A binder for this site had to solve two chemical problems at once. Hydrophobic and aromatic side chains on the target's helices offered surface to bury, while its strands and loops presented polar backbone groups, which are costly to shield from water unless they gain a hydrogen-bond partner. The target was an NmrA-like domain-containing protein from Hypocreomycetidae fungi, and the starting design was a helical minibinder of 79 residues. Every structure and outcome here came from computation, so the effects are plausible predictions that no experiment has checked.

Our target sequence: MDDISFFIDMRNNVAALPGSGEVPVVFTHTFDVARFVAAALNLPVWERTSWIIGDRITWNDLAKQAQDVKGIPFHVTHDSIETLKAGVINELPSHPQFYDVYPKEHLQGFIAACGVMCEKGQANFTPERSLNELFPDIRPMTARDVLEKGWAAERE

Our starting binder: MKDLELIFKALNGQFSPDMLKAMEEAKKTGDIQPILDAYEEIYKDIEEELEDPEVKFFFQIMSEEKVKEFKEAFKEVFK

Structure prediction before any mutation:
């Protein structure tokens, strides 16, 4: 399940972004987690907790990047935080593909809750130290990279 | 929202005491299996802390996918 597809439908050029869309969110791809763990094996000592920041971006910026990737304008709406707190979202055409695994009402409630978390800044963590600082040569995938990779795969 | 925060932290690669022990074992023996197992255990520990049954249901499905993705990715990058 791809968090980006909850809010941005690349196939149909539509997006329903949570709240203002201006609160930054941290995205980290699992591949990059593996890269940083493998690199960290060579450290002489490890901290009890280690953080990885793949990318930090706003939903508004990511929607603009989706338009740039396709060269096509997207229809972008914003779900107010009040709507999201009520468990309501604007359903995207990309959502029904998941209903066989996740009942519709439950998935919509989950997406709405994720949207509230994003608008409240609870997905914008800022640790004092990160593995990124220790391994500056590891360049993690950006949210745009994830968009481009997923869109290329869908076109095939 | 506590449940979603726990999930978000798991997705961003936070190490655990079990992962640190697994890393020591792998460094000593050259066997990465303890790292793979420890990553899976992180998700099981998070699942046990989740309170909302609906969130727990989504997490169980998501965690299986993420654990599979990590195991494949780590085997590729370790070498």
């Amino acid at each position: 399940m791809d968090d980006i597809s909850f809010f941005i439908d690349m196939r149909n050029n539509v997006a329903a972004l949570p709240g203002s869309g201006e609160v930054p969110v941290v995205f980290t791809h699992t591949f990059d987690v593996a890269r940083f763990v493998a690199a960290a094996l060579n450290l002489p000592v490890w901290e009890r907790t280690s953080w990885i920041i793949g990318d930090r971006i706003t939903w508004n910026d990511l929607a603009k990047q989706a338009q740039d990737v396709k060269g096509i304008p997207f229809h972008v709406t914003h779900d107010s935080i009040e709507t999201l707190k009520a468990g309501v979202i604007n359903e995207l055409p990309s959502h029904p593909q998941f209903y066989d695994v996740y009942p519709k009402e439950h998935l919509q409630g989950f997406i709405a809750a994720c949207g509230v978390m994003c608008e409240k800044g609870q997905a914008n963590f800022t640790p004092e130290r990160s593995l990124n600082e220790l391994f500056p040569d590891i360049r993690p995938m950006t949210a745009r990279d994830v968009l481009e990779k997923g869109w290329a795969a869908e076109r095939e | 929202m506590k449940d979603l925060e726990l999930i978000f932290k798991a997705l961003n690669g936070q190490f655990s005491p079990d992962m640190l022990k697994a890393m020591e074992e792998a460094k000593k023996t050259g066997d990465i299996q303890p790292i793979l197992d420890a990553y899976e255990e992180i998700y099981k520990d998070i699942e046990e802390e989740l309170e909302d049954p609906e969130v727990k249901f989504f997490f169980q499905i998501m965690s299986e996918e993420k654990v599979k993705e990590f195991k494949e990715a780590f085997k590729e990058v370790f070498k």

Each mutant carried replacements in the binder and was compared with the baseline, the best design up to that point. I will mark the target's residues as such; all others belong to the binder.

We begin with F8L+I61M. When it was modeled, the complex was destabilized. F8, in the first helix, had rested against the target's V26, A123 and F125, whereas leucine reached only the target's M117. In the fourth helix, residue 61 shifted from the target's Y102 to V101. N12 also lost its hydrogen bond to the target's T28. Leucine may have been too small to stand in for the ring, although either replacement could have been responsible.

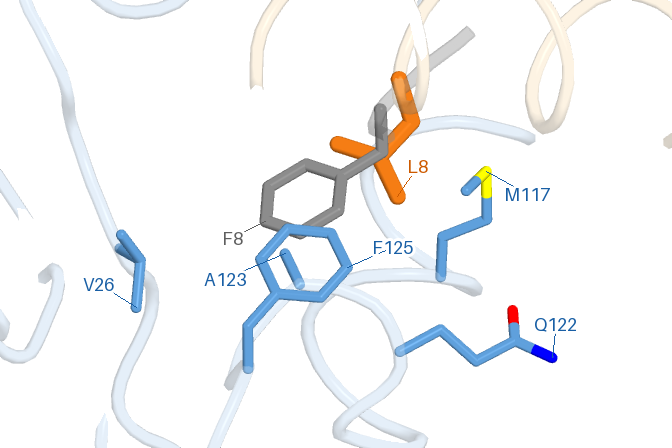
F8L near the target's V26, M117, A123 and F125, with the old side chain gray, the new one orange and target residues blue. Here and below, any dashes link polar atoms that lie close in one sampled model; the text follows the consensus of the predictions, so the two can differ.

Relative to the baseline, E5L+K66R left the predicted association about the same. Leucine gave up the hydrogen bond from E5 to the target's Q122, while arginine, like lysine, only grazed the target's T30. Apparently that bond was worth little, perhaps because water could replace it. The starting design stayed.

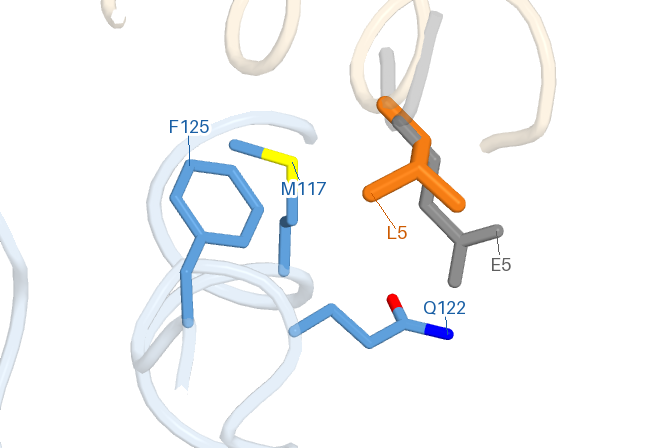
E5L beside the target's M117, Q122 and F125.

Between the baseline and E54D+F57Y+F70L, the better predicted binder was the mutant. All three replacements lay in the fourth helix. The shorter aspartate formed a hydrogen bond to the target's H106, and the tyrosine, with its added hydroxyl, formed one to the backbone of the target's V101. L70 kept the target's T30 and V33 but released A34. Nearby, K66 gained a bond to the target's T30. The new polar pairings plausibly helped, and all three replacements entered the baseline.

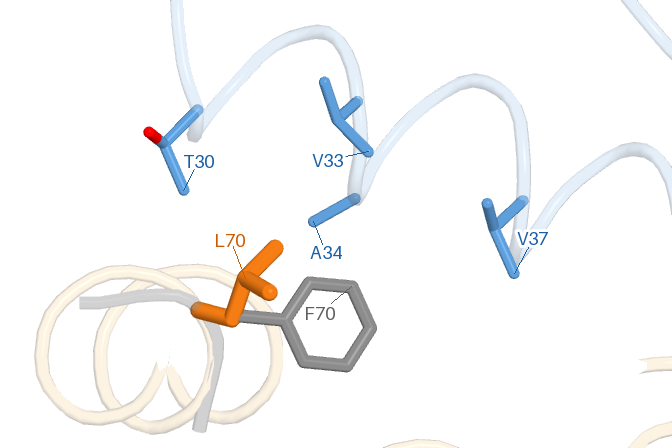
F70L among the target's T30, V33, A34 and V37.

With F58I+F74W, the modeled complex became less stable. Both fourth-helix positions kept their target partners: Y102, H106, L107 and F110 for residue 58, and A34 and V37 for residue 74. Y57, however, lost its backbone bond. Touching the same residues does not guarantee the same fit, and the altered shapes may have shifted the helix.

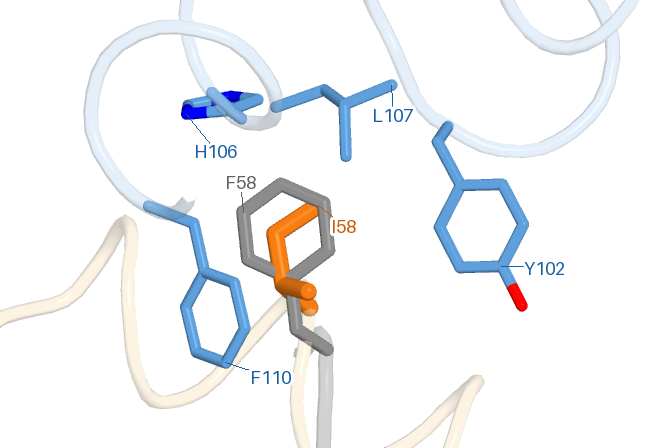
F58I facing the target's Y102, H106, L107 and F110.

E5K+D54P greatly weakened the predicted association. Lysine left the target's Q122, and proline still touched the target's H106 but could not hydrogen-bond to it. Since leaving Q122 had been tolerated before, I suspect the proline, which also constrains the backbone, though the charge reversal was not tested alone.

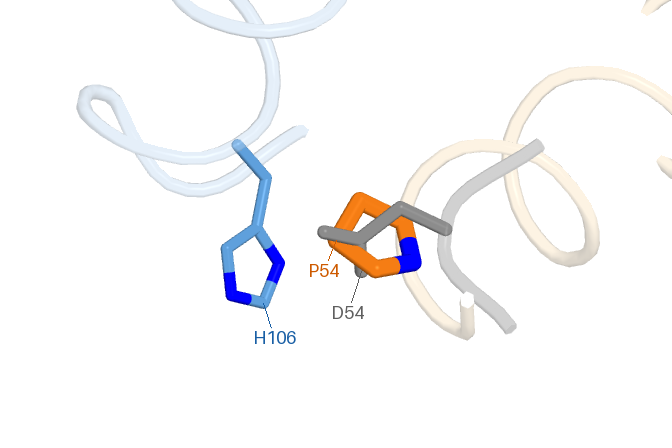
D54P next to the target's H106.

Against L4V+F15A+K66F+E69L, the baseline was by far the better predicted binder. In the first helix, valine lost the contact that L4 had made with the target's F110. A15, in the following loop, retained contact with the target's S50 but not the backbone bond. K66 and E69 had both hydrogen-bonded to the target's T30, and their hydrophobic successors merely leaned on it, possibly covering a hydroxyl without satisfying it.

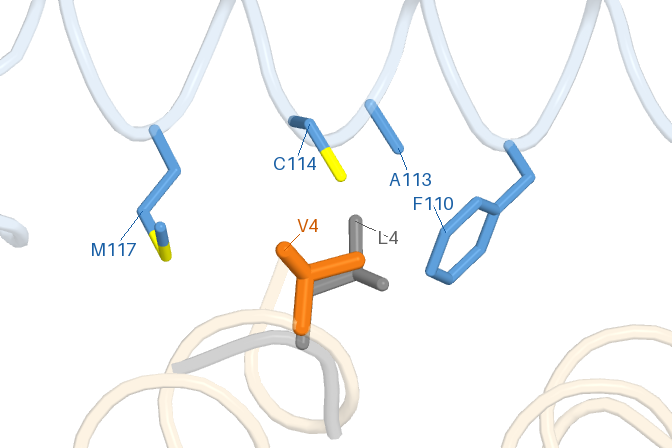
L4V with the target's F110, A113, C114 and M117.

Modeling F8I+I61F destabilized the complex. Isoleucine touched the target's M117 and F125 but no longer A123. Phenylalanine at 61, like methionine earlier, traded the target's Y102 for V101, and M62 came away from the target's F110. The same two positions had changed together again, so their effects remained entangled.

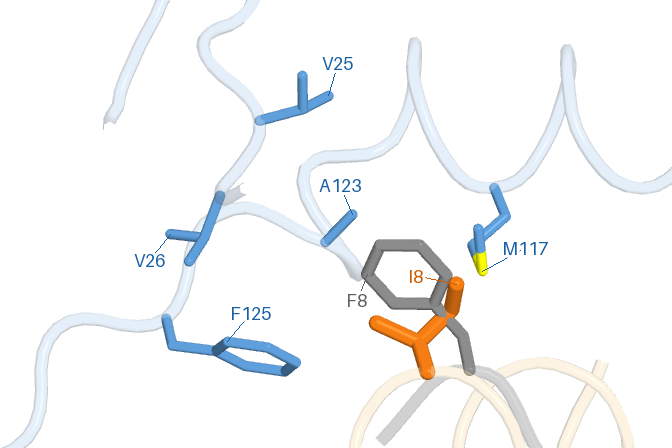
F8I amid the target's V25, V26, M117, A123 and F125.

Compared with the baseline, F8Q+K27M+M62L was predicted to associate much more weakly. Glutamine kept the target's M117, A123 and F125 as neighbors, but placed a polar amide in largely nonpolar surroundings, probably at a cost in desolvation. In the second helix, M27 lost the lysine's bond to the backbone of the target's L43 and its contact with the target's W46. L62 still met the target's F110.

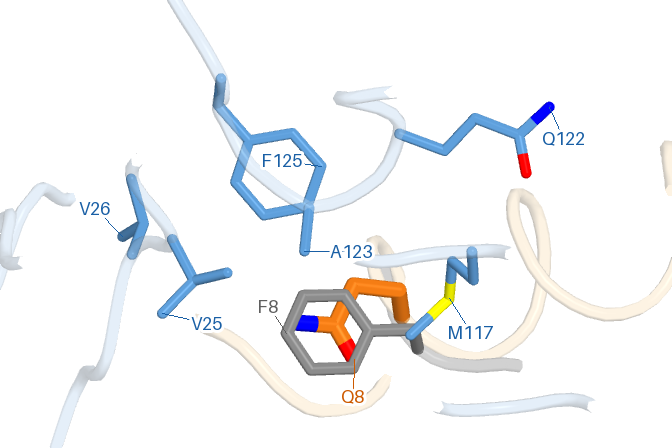
F8Q and the target's V25, V26, M117, A123 and F125.

Of the baseline and M23T+I35F+E76Y, the model strongly preferred the baseline. M23, in the second helix, had spanned the target's A40, L41 and W46; the short threonine reached V37 and L41 instead. F35, in the third helix, hardly met the target's V37, while Y76 stayed against the target's F31. E24 and K27 also left the target's W46, so uncovering that tryptophan may have been costly.

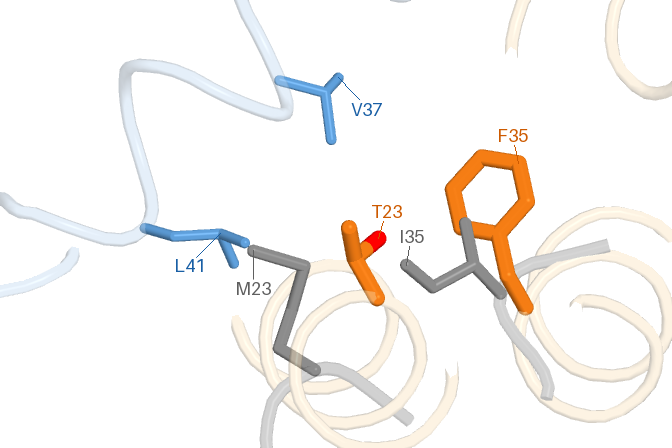
M23T+I35F by the target's V37 and L41, with the old binder superimposed on the new pose.

When P17Y+L20N was modeled, the complex was stabilized. P17, in the loop before the second helix, had lain against the target's R48. Tyrosine kept that contact and added a hydrogen bond between the two backbones. Proline has no amide hydrogen to donate, so its removal may have permitted this pairing. N20 remained against the target's W46, as leucine had been. Both replacements were carried forward.

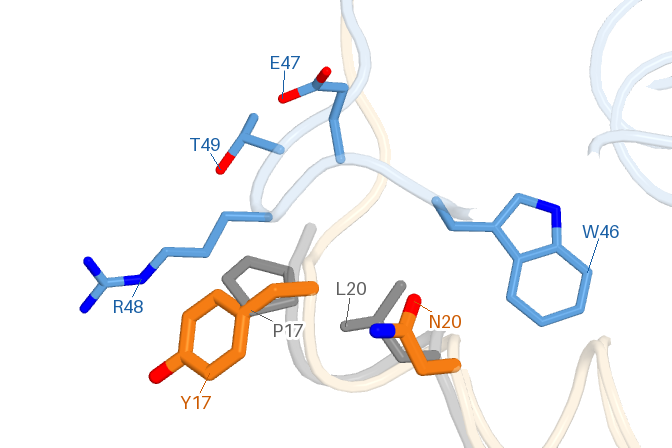
P17Y+L20N along the target's W46, E47, R48 and T49.

Relative to this new baseline, F8Y+F15L+I35L+I42Y strengthened the predicted association. Y8 preserved the ring's contacts with the target's M117, A123 and F125 and added a hydrogen bond to the backbone of the target's V26. L15 shed side-chain contacts but kept its backbone bond to the target's S50, while S16 and N20 gained bonds to the target's T49 and W46 backbone, respectively. In the third helix, L35 scarcely reached the target and Y42 made no lasting contact. The tyrosine at 8 and the better-paired loop were plausible contributors, and all four replacements joined the baseline.

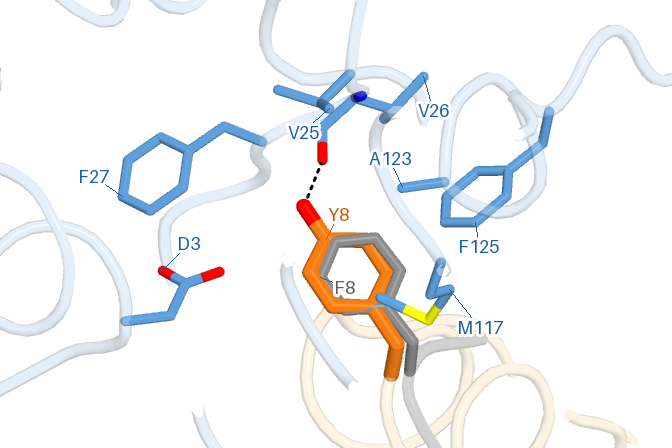
F8Y near the target's D3, V26, M117, A123 and F125.

Between the baseline and E5R+F58M+F74Q, the baseline was predicted to bind better. Arginine bonded to the target's Q122, and glutamine to the backbone of the target's A34. But M58 lost the target's H106, as did D54, and K66 lost its bond to the target's T30. The new hydrogen bonds apparently did not repay the removal of two aromatic rings.

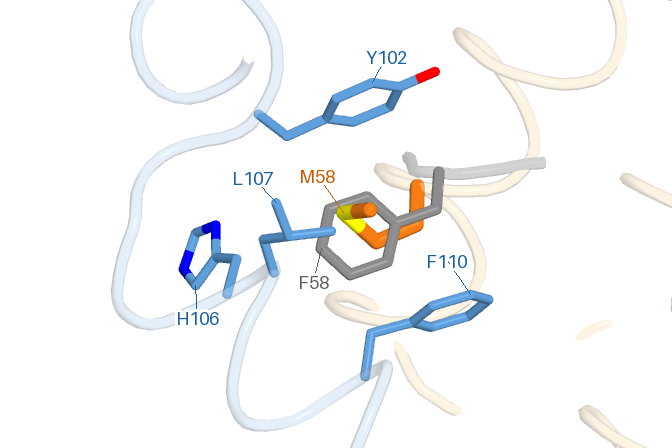
F58M against the target's Y102, H106, L107 and F110.

Modeling E5G+F58D severely destabilized the complex. The binder could not be placed reliably, so there were no new contacts to read. F58 had sat among the target's Y102, H106, L107 and F110, where a carboxylate would be expensive to bury. Glycine, besides removing the side chain that met the target's Q122, may have loosened the first helix.

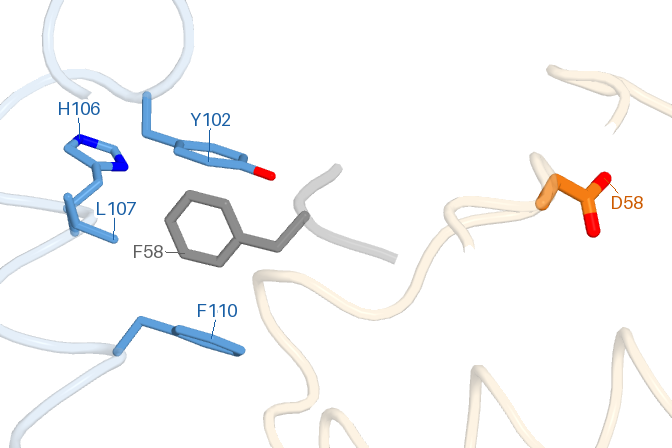
F58D with the target's Y102, H106, L107 and F110, the mutant overlaid on the earlier design's pose.

Y17V+A73L sharply weakened the predicted association. Valine kept the backbone bond to the target's R48, and L73, in the fourth helix, touched the target's T30 and F31 as alanine had. Yet E76 and V77 both lost the target's F31. The larger side chain at 73 may have propped the helix away, although the contacts did not fully explain so large a loss.

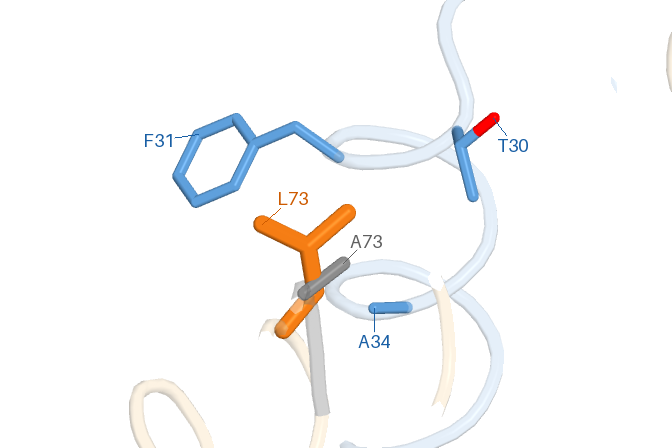
A73L facing the target's T30, F31 and A34.

Set against L15T+Y57H+F74I, the baseline was much the better predicted binder. Threonine retained the backbone bond to the target's S50 and added contact with the target's I52. Histidine stayed by the target's Y102 without bonding to V101, and I74 lost the target's V37. F58 and M62 shed contacts too, suggesting a less snugly seated fourth helix.

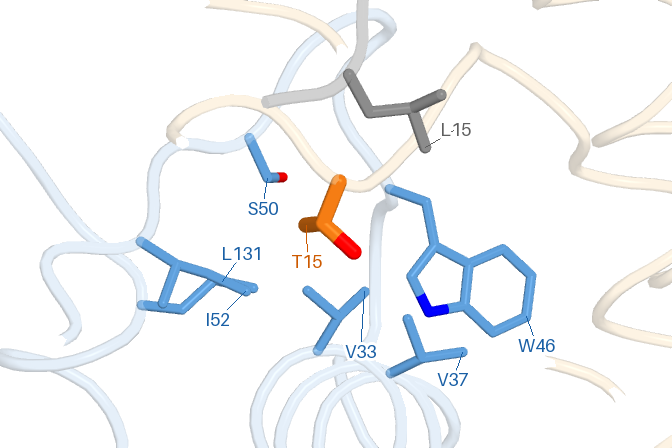
L15T near the target's V37, W46, S50 and I52.

When Q14I+N20L+I61N was modeled, the complex lost stability. Q14, in the loop, had bonded to the backbone of the target's I52 and touched the target's W51 and F125; isoleucine kept only W51. Restoring leucine at 20 removed the bond to the backbone of the target's W46, and S16 lost its bond as well. N61 remained on the target's Y102. Polar groups seemed to have been traded away where they had partners and introduced where they had none.

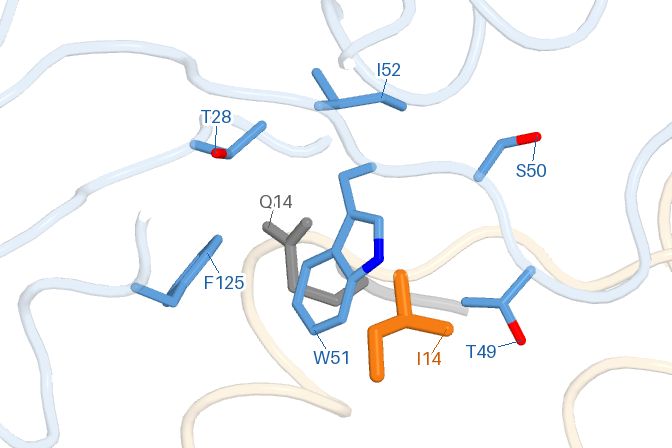
Q14I beside the target's W51, I52 and F125.

Relative to the baseline, N12V+Q14A+K66A greatly weakened the predicted association. N12, in the first helix, had bonded to the backbone of the target's T28; valine touched the target's F27 and bonded to T28 through its own backbone. A14 lost the bond to the target's I52, and A66 the bond to the target's T30. Removing these polar side chains together probably left target groups poorly satisfied.

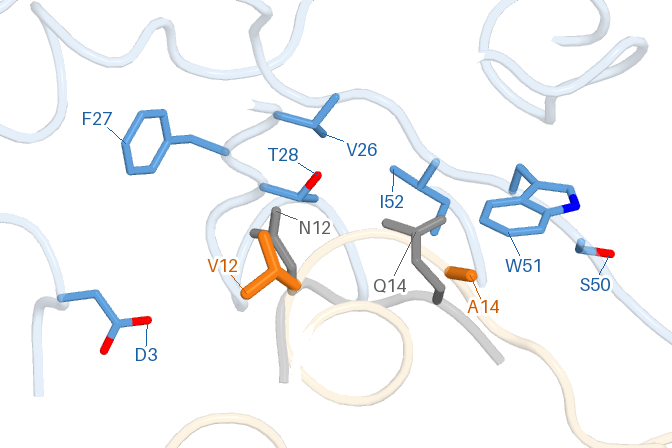
N12V+Q14A with the target's F27, T28, W51 and I52.

Of the baseline and Y8E+A26W+Y57V, the baseline was predicted to bind far better. Glutamate lost the bond to the target's V26 and brought its negative charge close to the target's D3, a likely repulsion. V57 had no lasting hold on the target. W26, in the second helix, reached the target's L41 more fully than alanine had, but evidently could not compensate.

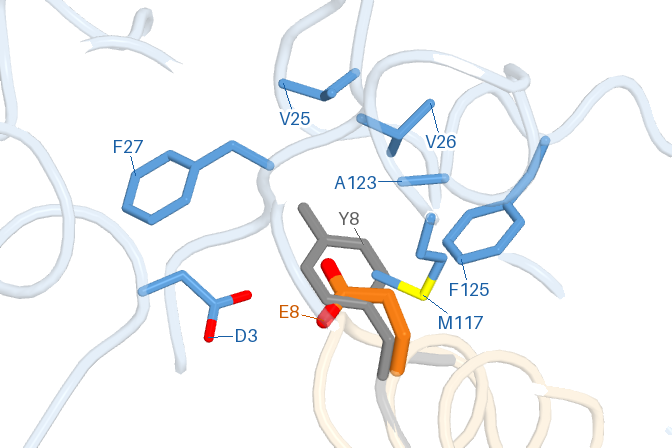
Y8E near the target's D3, V26, M117, A123 and F125.

With N12Q+G13L+Y57K+E76Q, the modeled complex was strongly destabilized. Q12 and K57 preserved the bonds to the backbone of the target's T28 and V101, Q76 stayed on the target's F31, and L13 gained firmer contact with the target's V33. However, S16 and N20 lost their bonds. Replacing the flexible glycine may have distorted the loop, and lysine may have been a poor substitute for a ring even with the bond intact.

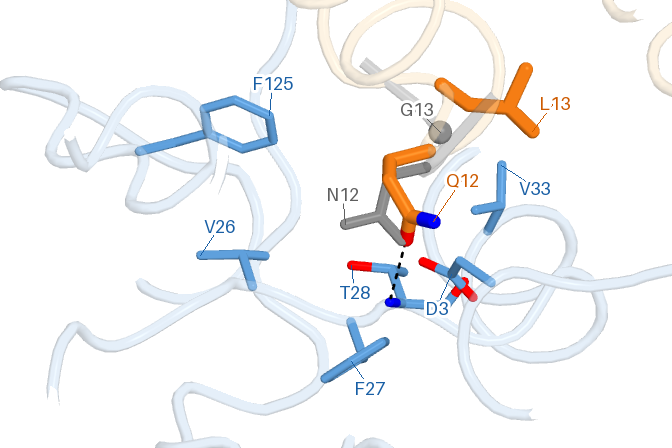
N12Q+G13L by the target's T28, V33 and F125.

The best design overall therefore carried F8Y+F15L+P17Y+L20N+I35L+I42Y+E54D+F57Y+F70L. It was predicted to bind far better than the start, with a confidently modeled interface.

Our final binder: MKDLELIYKALNGQLSYDMNKAMEEAKKTGDIQPLLDAYEEYYKDIEEELEDPDVKYFFQIMSEEKVKELKEAFKEVFK

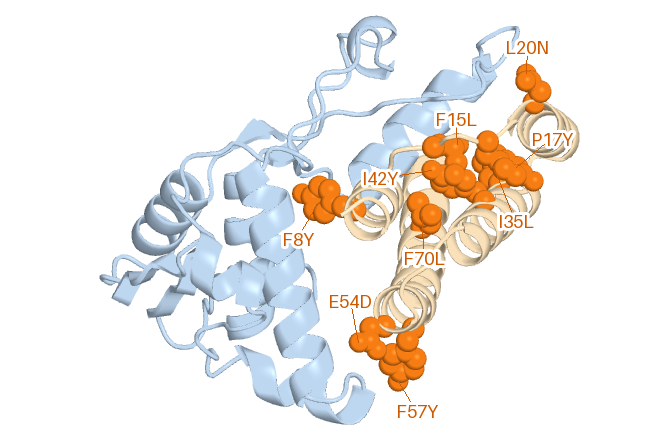
The final complex, with the target pale blue, the binder pale orange and side chains that differ from the start shown as orange spheres.

So what did this target want? Replacements always came in groups, so the lessons for single positions are inferences. The predictions favored aromatic rings at binder positions 8, 57 and 58: tyrosines that combined packing with bonds to the target's V26 and V101 backbone, and phenylalanine amid the target's Y102, L107 and F110. Around these they favored hydrophobic L4, M23, I61 and F74, and a small alanine at 73.

They also favored a binder segment matched to the target's exposed backbone, with polar N12, Q14 and N20, glycine at 13, and main-chain bonds from 15 and 17, the latter freed of proline. D54 suited the target's H106, and K66 and E69 suited its T30, while binder position 5 tolerated leucine. The predictions argued against shrinking the key rings, putting acids at 8 or 58, placing proline at 54, crowding 13 or 73, and trading well-paired polar side chains in the loop or around the target's T30 for hydrophobic ones.